Scientist: An arginine juts from a helix crowded with charged residues, at the heart of the site on our target, a DinB-like domain-containing protein from an Acidobacteriota bacterium. The binder is an antibody Fv, numbered sequentially along each chain.

Target: MRTTELLLDELNRVFGGNAWHGPALRNLLDGVSEKQSVARPLPNAHSILELVVHVGTWMDVVARRLAGNVVDSTTVPDWSDVTKRSWRGVIEELERAQSRLCDAVARMSTDDLQSPVPGKQLTKHEEILGVLNHTVYHSGQISLLKKS

Starting design: VH: EVQLQQSGPELVQPGASVKISCKTSGYKFTATRMHWVKQSHGKSLEWIGGINAGILTTSYKQSFKDKATLTVDKSSSTAYMELNSLTSEDSAVYYCATNSPYYWGQGTLVTVSA VL: DILLTQSPAILSVSPGERVSFSCRASQSVSYNFHWFQQRINGSPRLLIEYTSLLASGIPSRFSGSGSGTDFTLTINSVESEDIADYYCQQDKGSPATFGSGTKLEIK

Predicted starting complex, target first:
């Protein structure tokens, strides 16, 4: 199995299921109500809605970088204002972001993985691992918030 | 090489249903979403909905929620769209398309005749 | 829904001329903005992905620019094979939406 196929498989597993670590992100979002999504049970932490928007934002950043864009992190709306966002709409946007990321990885050759991300010193392989880990990291936060 | 091969033209009566197929090859079918797009004669493209072939989640434009049903058959790498309760307003060319990069099927003409 | 307004509806130019297509979004779509070509009796074909990235196999005479709400597709020197309809599309917001299209005619 090519390295790109392994990375793609892991991206799908952490998002949609049979992840090694536990519940996949999309599975965690099942059963979260709109009221629960905007709640802030920890006042100094982000809501589930904010976390989902944040994860989707960085999936899109990585997809753009893999496609050849120079995306300076300082220009990214890291934590967007969610006051006008609907929970169902945000989930649909997250699914599209995941799909764009997976498409970008699926069209890469193994040799492309060793190439640097445009404008950065990280390889594309490292960038993909970064967004994979980022998804799992915030899934853990969502899992805890869901229980509050 | 990615290919999306759609089923052939349909001529149907009002009130009938039609099921359009989109068979894929050269692409990891379960990795991404399949989208469906309507193009009425002389009009712009209109997104109908999408389905993630791996986790089977669907989304629809609200105006199509009661009109279209999206399904997949993973074993044949084929996506389907069923249109129900057809009227003359449903006469159009219907496309399947992958998410980025957008590969498109050749289109399926559906004609609803009085 | 995010409305995409394309202008003009028809562009009529001579071979070799530079032409620009305009598309305006009713709200910001960030960089999730794409351009498609559709020749007569053909399927849509991706030209520009993510505002400015040339799709694989597309001639370098095509380019895209813009951000936020105002986007432009440019053909630097029009060729006869470029006769087609051109559509903009956003897929940042739900639902994904397309512009009404601009027809390119060659004199």

Colleague: Every structure and outcome here is a computed prediction, untested by experiment. The starting design is our reference until a mutant outranks it.

Scientist: What happens with glutamine in place of heavy-chain Pro101 and serine in place of light-chain Asp91?

Colleague: The mutant ranks lower. Pro101 has no stable target contact, while Asp91 forms a salt bridge with target Arg100. Losing that charge may matter, but the mutant's placement is uncertain.

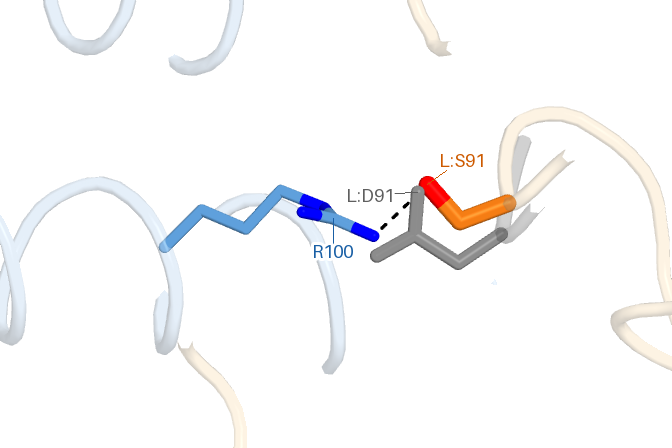
Serine in place of light-chain Asp91 near target Arg100, with the old side chain gray, the new orange and target residues blue. Each close-up shows one of several predicted models, with close polar atoms joined by dashes; the text follows the consensus of the predictions, so the two can differ.

Scientist: And aspartate in place of heavy-chain Thr32, with alanine in place of light-chain Gly93?

Colleague: That comes out far behind in the prediction, with no reliable pose. Thr32 hydrogen-bonds to target Asp103, which could repel an aspartate. Gly93's backbone bonds to target Arg96, so either change could contribute.

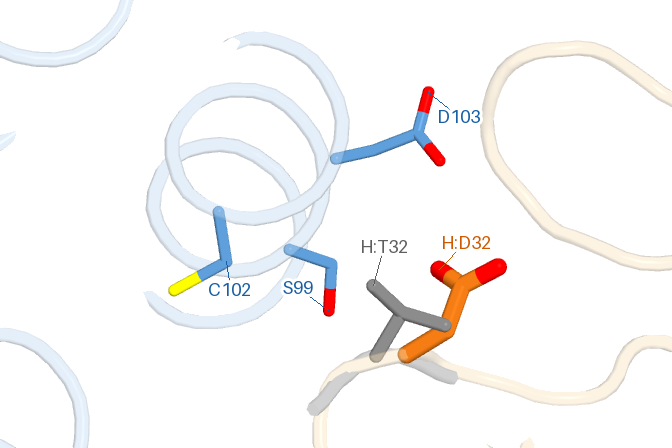
Aspartate in place of heavy-chain Thr32, near target Ser99, Cys102 and Asp103.

Scientist: Alanine in place of heavy-chain Arg33, plus lysine in place of light-chain Ser94?

Colleague: It scores far below the reference. Arg33 pairs with target Glu95 and lies against Arg96, while Ser94 hydrogen-bonds to target Glu92. Alanine cannot keep the salt bridge, though the new contacts are unresolved.

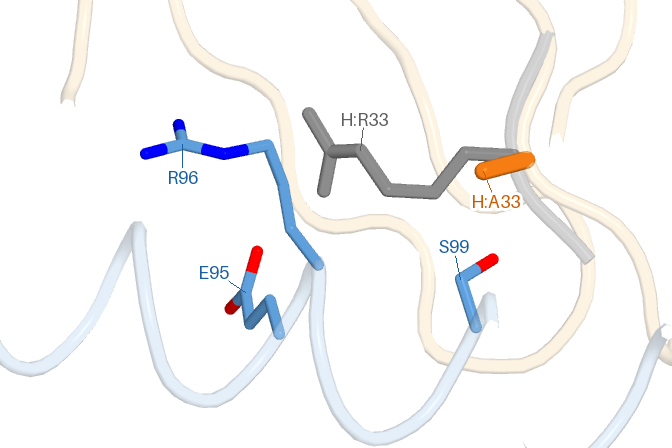
Alanine in place of heavy-chain Arg33, overlaid on the reference pose, with target Glu95, Arg96 and Ser99.

Scientist: What about tyrosine in place of light-chain Asp91?

Colleague: It ranks far lower and cannot be placed confidently. Tyrosine removes the charge facing target Arg100, and its ring may disturb the backbone hydrogen bonds to target Arg96 and Arg100.

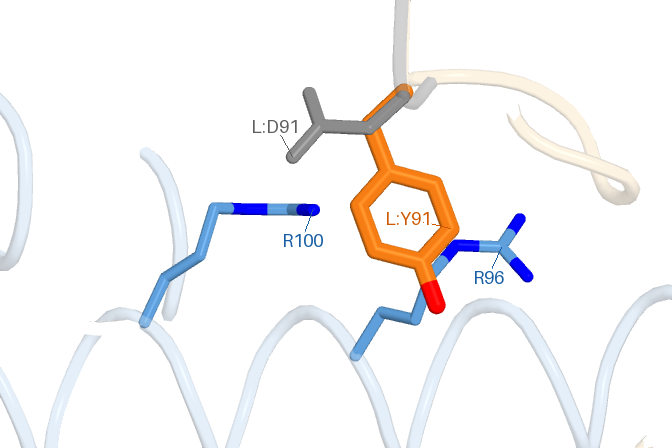
Tyrosine in place of light-chain Asp91, overlaid on the reference pose, with target Arg96 and Arg100.

Scientist: Tyrosine in place of light-chain Glu49 and tryptophan in place of light-chain Ser94?

Colleague: The pair is predicted to be strongly deleterious. Glu49's salt bridge to target Arg107 is removed, and tryptophan may crowd target Glu92, although no dependable pose shows this.

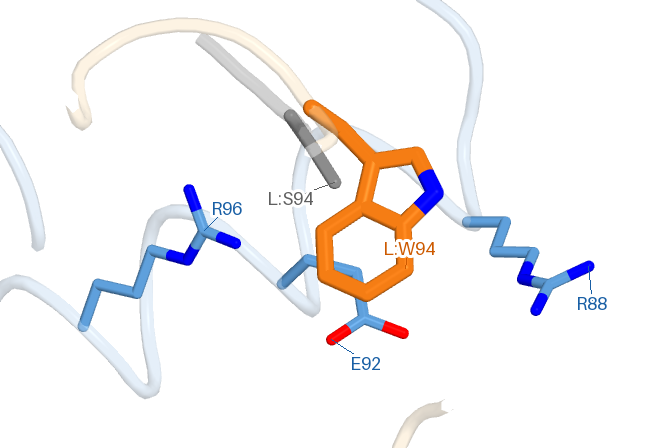
Tryptophan in place of light-chain Ser94, near target Arg88, Glu92 and Arg96.

Scientist: How about phenylalanine in place of heavy-chain Tyr27, with glutamate in place of light-chain Leu53?

Colleague: It underperforms badly in silico, leaving the geometry unclear. Tyr27 hydrogen-bonds to target Asp103, and Leu53 rests on target Ala67 and Asn69. One change removes a hydroxyl, and the other puts charge into a packing contact.

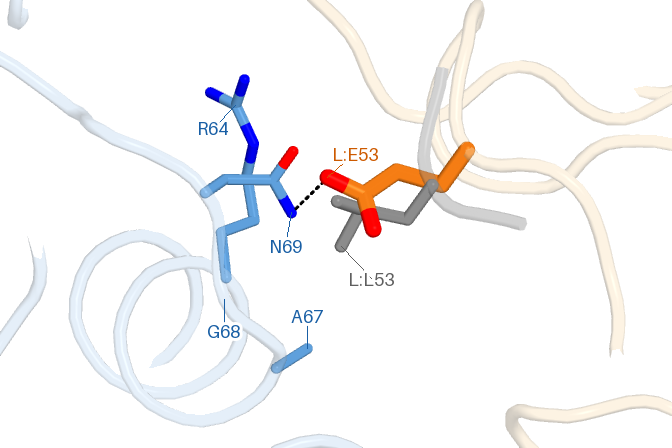
Glutamate in place of light-chain Leu53, near target Arg64, Ala67, Gly68 and Asn69.

Scientist: And aspartate in place of heavy-chain Asn99?

Colleague: That ranks far lower. Asn99 sits against target Ser99. Aspartate has nearly the same shape, so its charge is the likely problem, perhaps through repulsion from target Asp103. Its own contacts are uncertain.

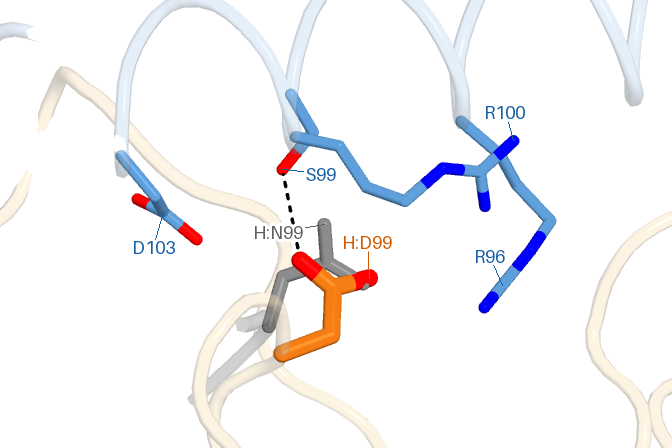
Aspartate in place of heavy-chain Asn99, near target Arg96, Ser99, Arg100 and Asp103.

Scientist: Tyrosine in place of light-chain Leu53, with lysine in place of light-chain Ser94?

Colleague: This mutant scores far below the reference and finds no clear pose. Larger side chains may not fit where Leu53 meets target Ala67 and Ser94 meets target Glu92.

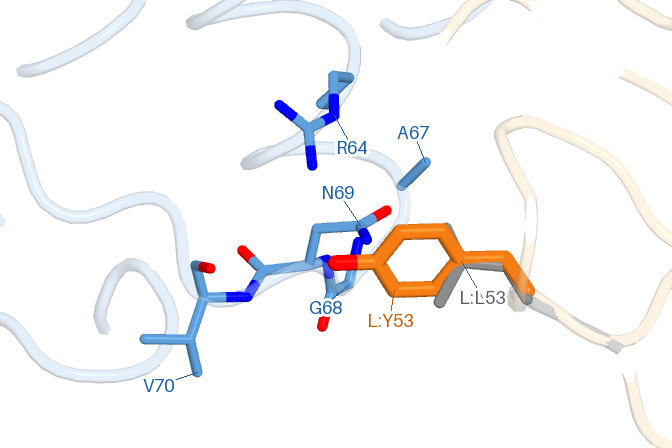
Tyrosine in place of light-chain Leu53, overlaid on the reference pose, with target Arg64, Ala67 and Asn69.

Scientist: Methionine in place of light-chain Glu49 and isoleucine in place of light-chain Leu53?

Colleague: They come out far behind. Methionine cannot form the salt bridge with target Arg107, and isoleucine's branching may alter the fit against target Ala67. The new contacts are unknown.

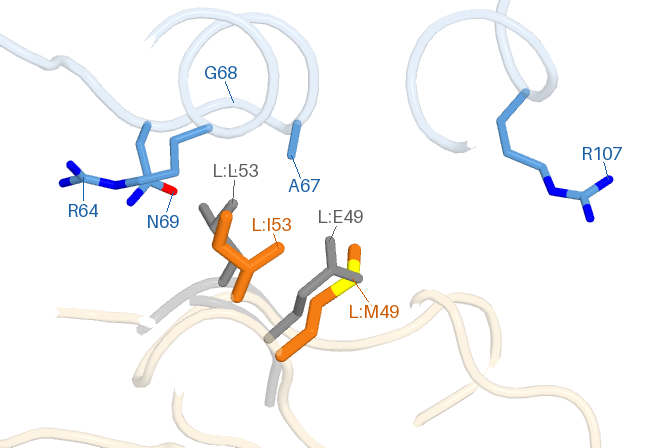
Methionine in place of light-chain Glu49 and isoleucine in place of Leu53, near target Ala67, Asn69 and Arg107.

Scientist: What of leucine in place of heavy-chain Thr30 and lysine in place of heavy-chain Arg33?

Colleague: The mutant ranks far lower, without a trustworthy placement. Thr30 only grazes target Asn12. Lysine keeps Arg33's charge but may miss its geometry against target Glu95, though leucine could also be responsible.

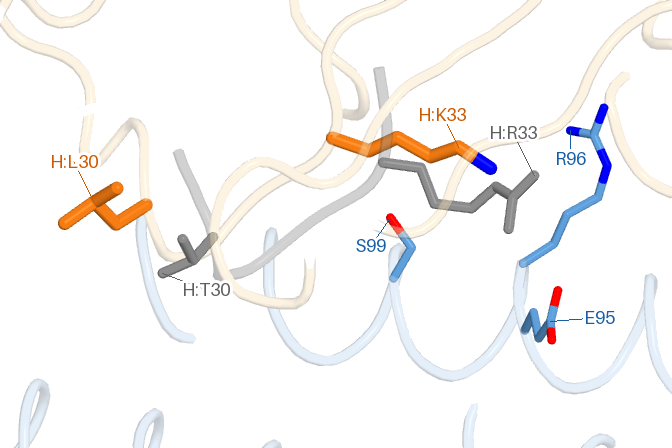
Leucine in place of heavy-chain Thr30 and lysine in place of Arg33, with target Glu95, Arg96 and Ser99.

Scientist: Aspartate in place of heavy-chain Asn99, now with isoleucine in place of light-chain Ser94?

Colleague: That underperforms heavily in silico, and its pose is unresolved. Isoleucine lacks serine's hydroxyl for target Glu92, but the aspartate, replacing a contact with target Ser99, already does large damage alone.

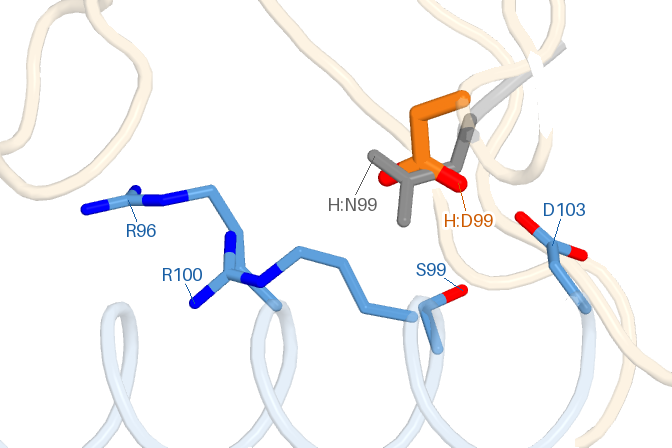
Aspartate in place of heavy-chain Asn99, overlaid on the reference pose, with target Ser99, Arg100 and Asp103.

Scientist: And phenylalanine in place of heavy-chain Tyr27 alone?

Colleague: It ranks higher and becomes the reference. The hydrogen bond to target Asp103 disappears and phenylalanine makes no lasting target contact, so the contacts don't explain the gain. The result does point to light-chain Glu53 as the liability in the earlier pairing.

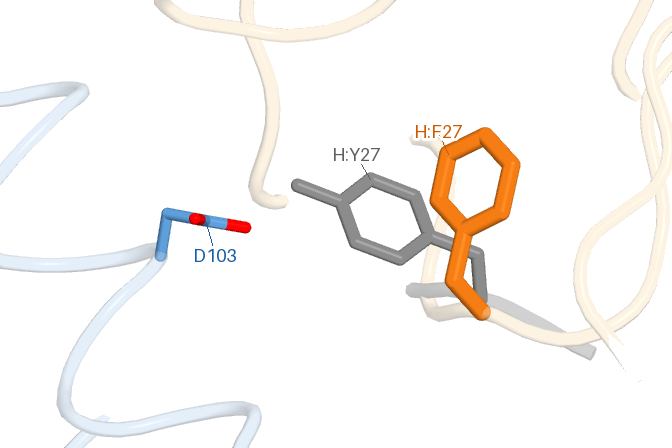
Phenylalanine in place of heavy-chain Tyr27, with target Asp103.

Scientist: Keeping that, what about lysine in place of light-chain Ser94?

Colleague: It scores far below the new reference, with no convincing pose. Ser94 both hydrogen-bonds to target Glu92 and nestles against it. Lysine offers a complementary charge, but is probably too long here.

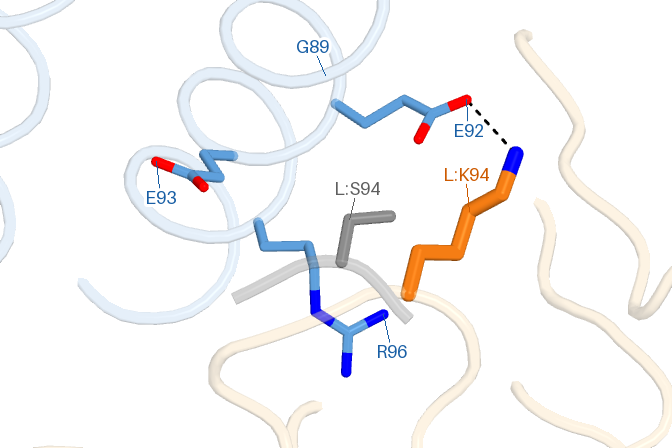
Lysine in place of light-chain Ser94, near target Gly89, Glu92, Glu93 and Arg96.

Scientist: Serine in place of heavy-chain Lys28, together with lysine in place of light-chain Ser94?

Colleague: This is predicted to be strongly deleterious too. Lys28 merely brushes target Leu8. The new arrangement is uncertain, but putting lysine opposite target Glu92 could account for the drop by itself.

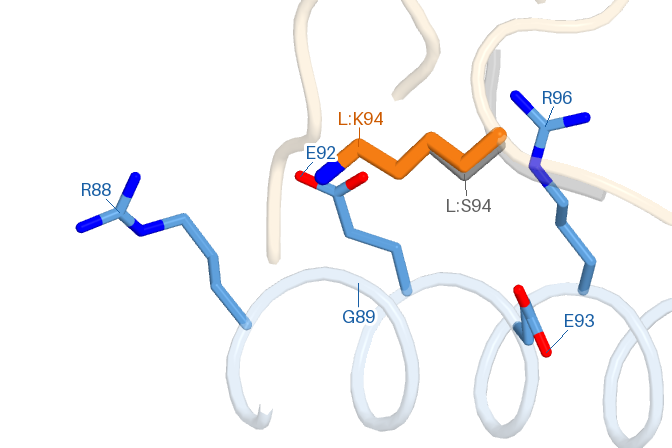
Lysine in place of light-chain Ser94, overlaid on the reference pose, with target Arg88, Glu92 and Glu93.

Scientist: Methionine in place of heavy-chain Arg33, with arginine in place of light-chain Gly93?

Colleague: That comes out far ahead in the prediction, and both changes join the reference. Met33 trades the salt bridge with target Glu95 for packing against it, and makes a backbone hydrogen bond to target Ser99. Where Gly93 hardly reaches the target, Arg93 forms a salt bridge with target Glu93 and lies against target Arg85 despite their like charges.

Elsewhere, heavy-chain Ile55 gains contact with target Arg26, and light-chain His34 with target Arg100. Light-chain Asp91 loses its backbone bond to that same arginine, and light-chain Lys92 its salt bridge to target Asp60. The gains presumably outweigh the losses, but neither change can be credited separately.

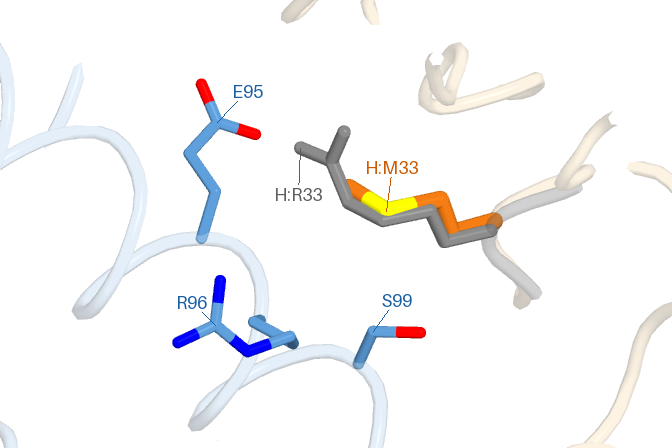
Methionine in place of heavy-chain Arg33, near target Glu95, Arg96 and Ser99.

Scientist: And phenylalanine in place of heavy-chain Ile55?

Colleague: It ranks lower. Isoleucine touches target Phe15, Gly16 and Arg26, whereas phenylalanine loses Arg26, suggesting that a compact, branched side chain fits this patch better than a flat ring.

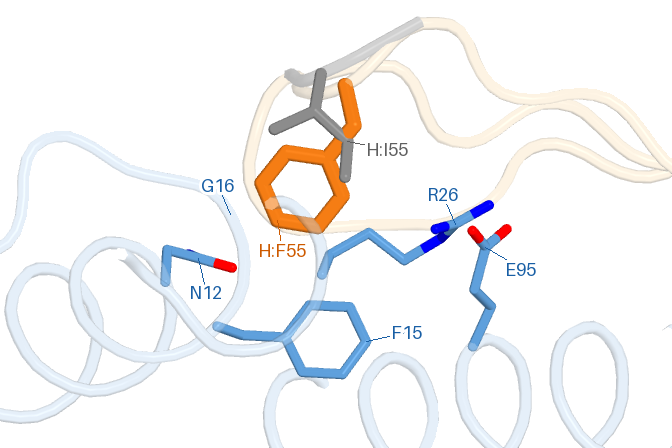
Phenylalanine in place of heavy-chain Ile55, near target Phe15, Gly16 and Arg26.

Scientist: Which design ranks highest overall?

Colleague: The one carrying heavy-chain Phe27 and Met33 and light-chain Arg93. It scores far above the start, with a confidently predicted interface.

Final design: VH: EVQLQQSGPELVQPGASVKISCKTSGFKFTATMMHWVKQSHGKSLEWIGGINAGILTTSYKQSFKDKATLTVDKSSSTAYMELNSLTSEDSAVYYCATNSPYYWGQGTLVTVSA VL: DILLTQSPAILSVSPGERVSFSCRASQSVSYNFHWFQQRINGSPRLLIEYTSLLASGIPSRFSGSGSGTDFTLTINSVESEDIADYYCQQDKRSPATFGSGTKLEIK

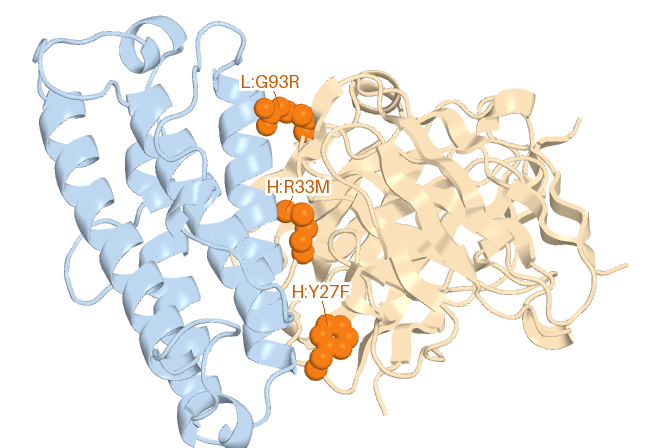
The final complex, with the target pale blue, the binder pale orange and the changed side chains as orange spheres.

Scientist: So what does this target want from a binder?

Colleague: The predictions favor acids facing its arginines: light-chain Asp91 and Glu49 both pair with target Arg100, and Glu49 also reaches target Arg107. Light-chain His34 and Tyr50 add hydrogen bonds and packing around target Arg100.

Near target Asp103 and Glu92, they favor small, neutral, polar residues, namely heavy-chain Thr32 and Asn99 and light-chain Ser94. Aliphatic side chains suit heavy-chain 55 and light-chain 53, and phenylalanine beats tyrosine at heavy-chain 27. Heavy-chain Met33 and light-chain Arg93 are favored as a pair, meeting target Glu95 and Glu93 respectively.

The clearest things to avoid are aspartate at heavy-chain 99, lysine at light-chain 94, tyrosine at light-chain 91 and, less severely, phenylalanine at heavy-chain 55.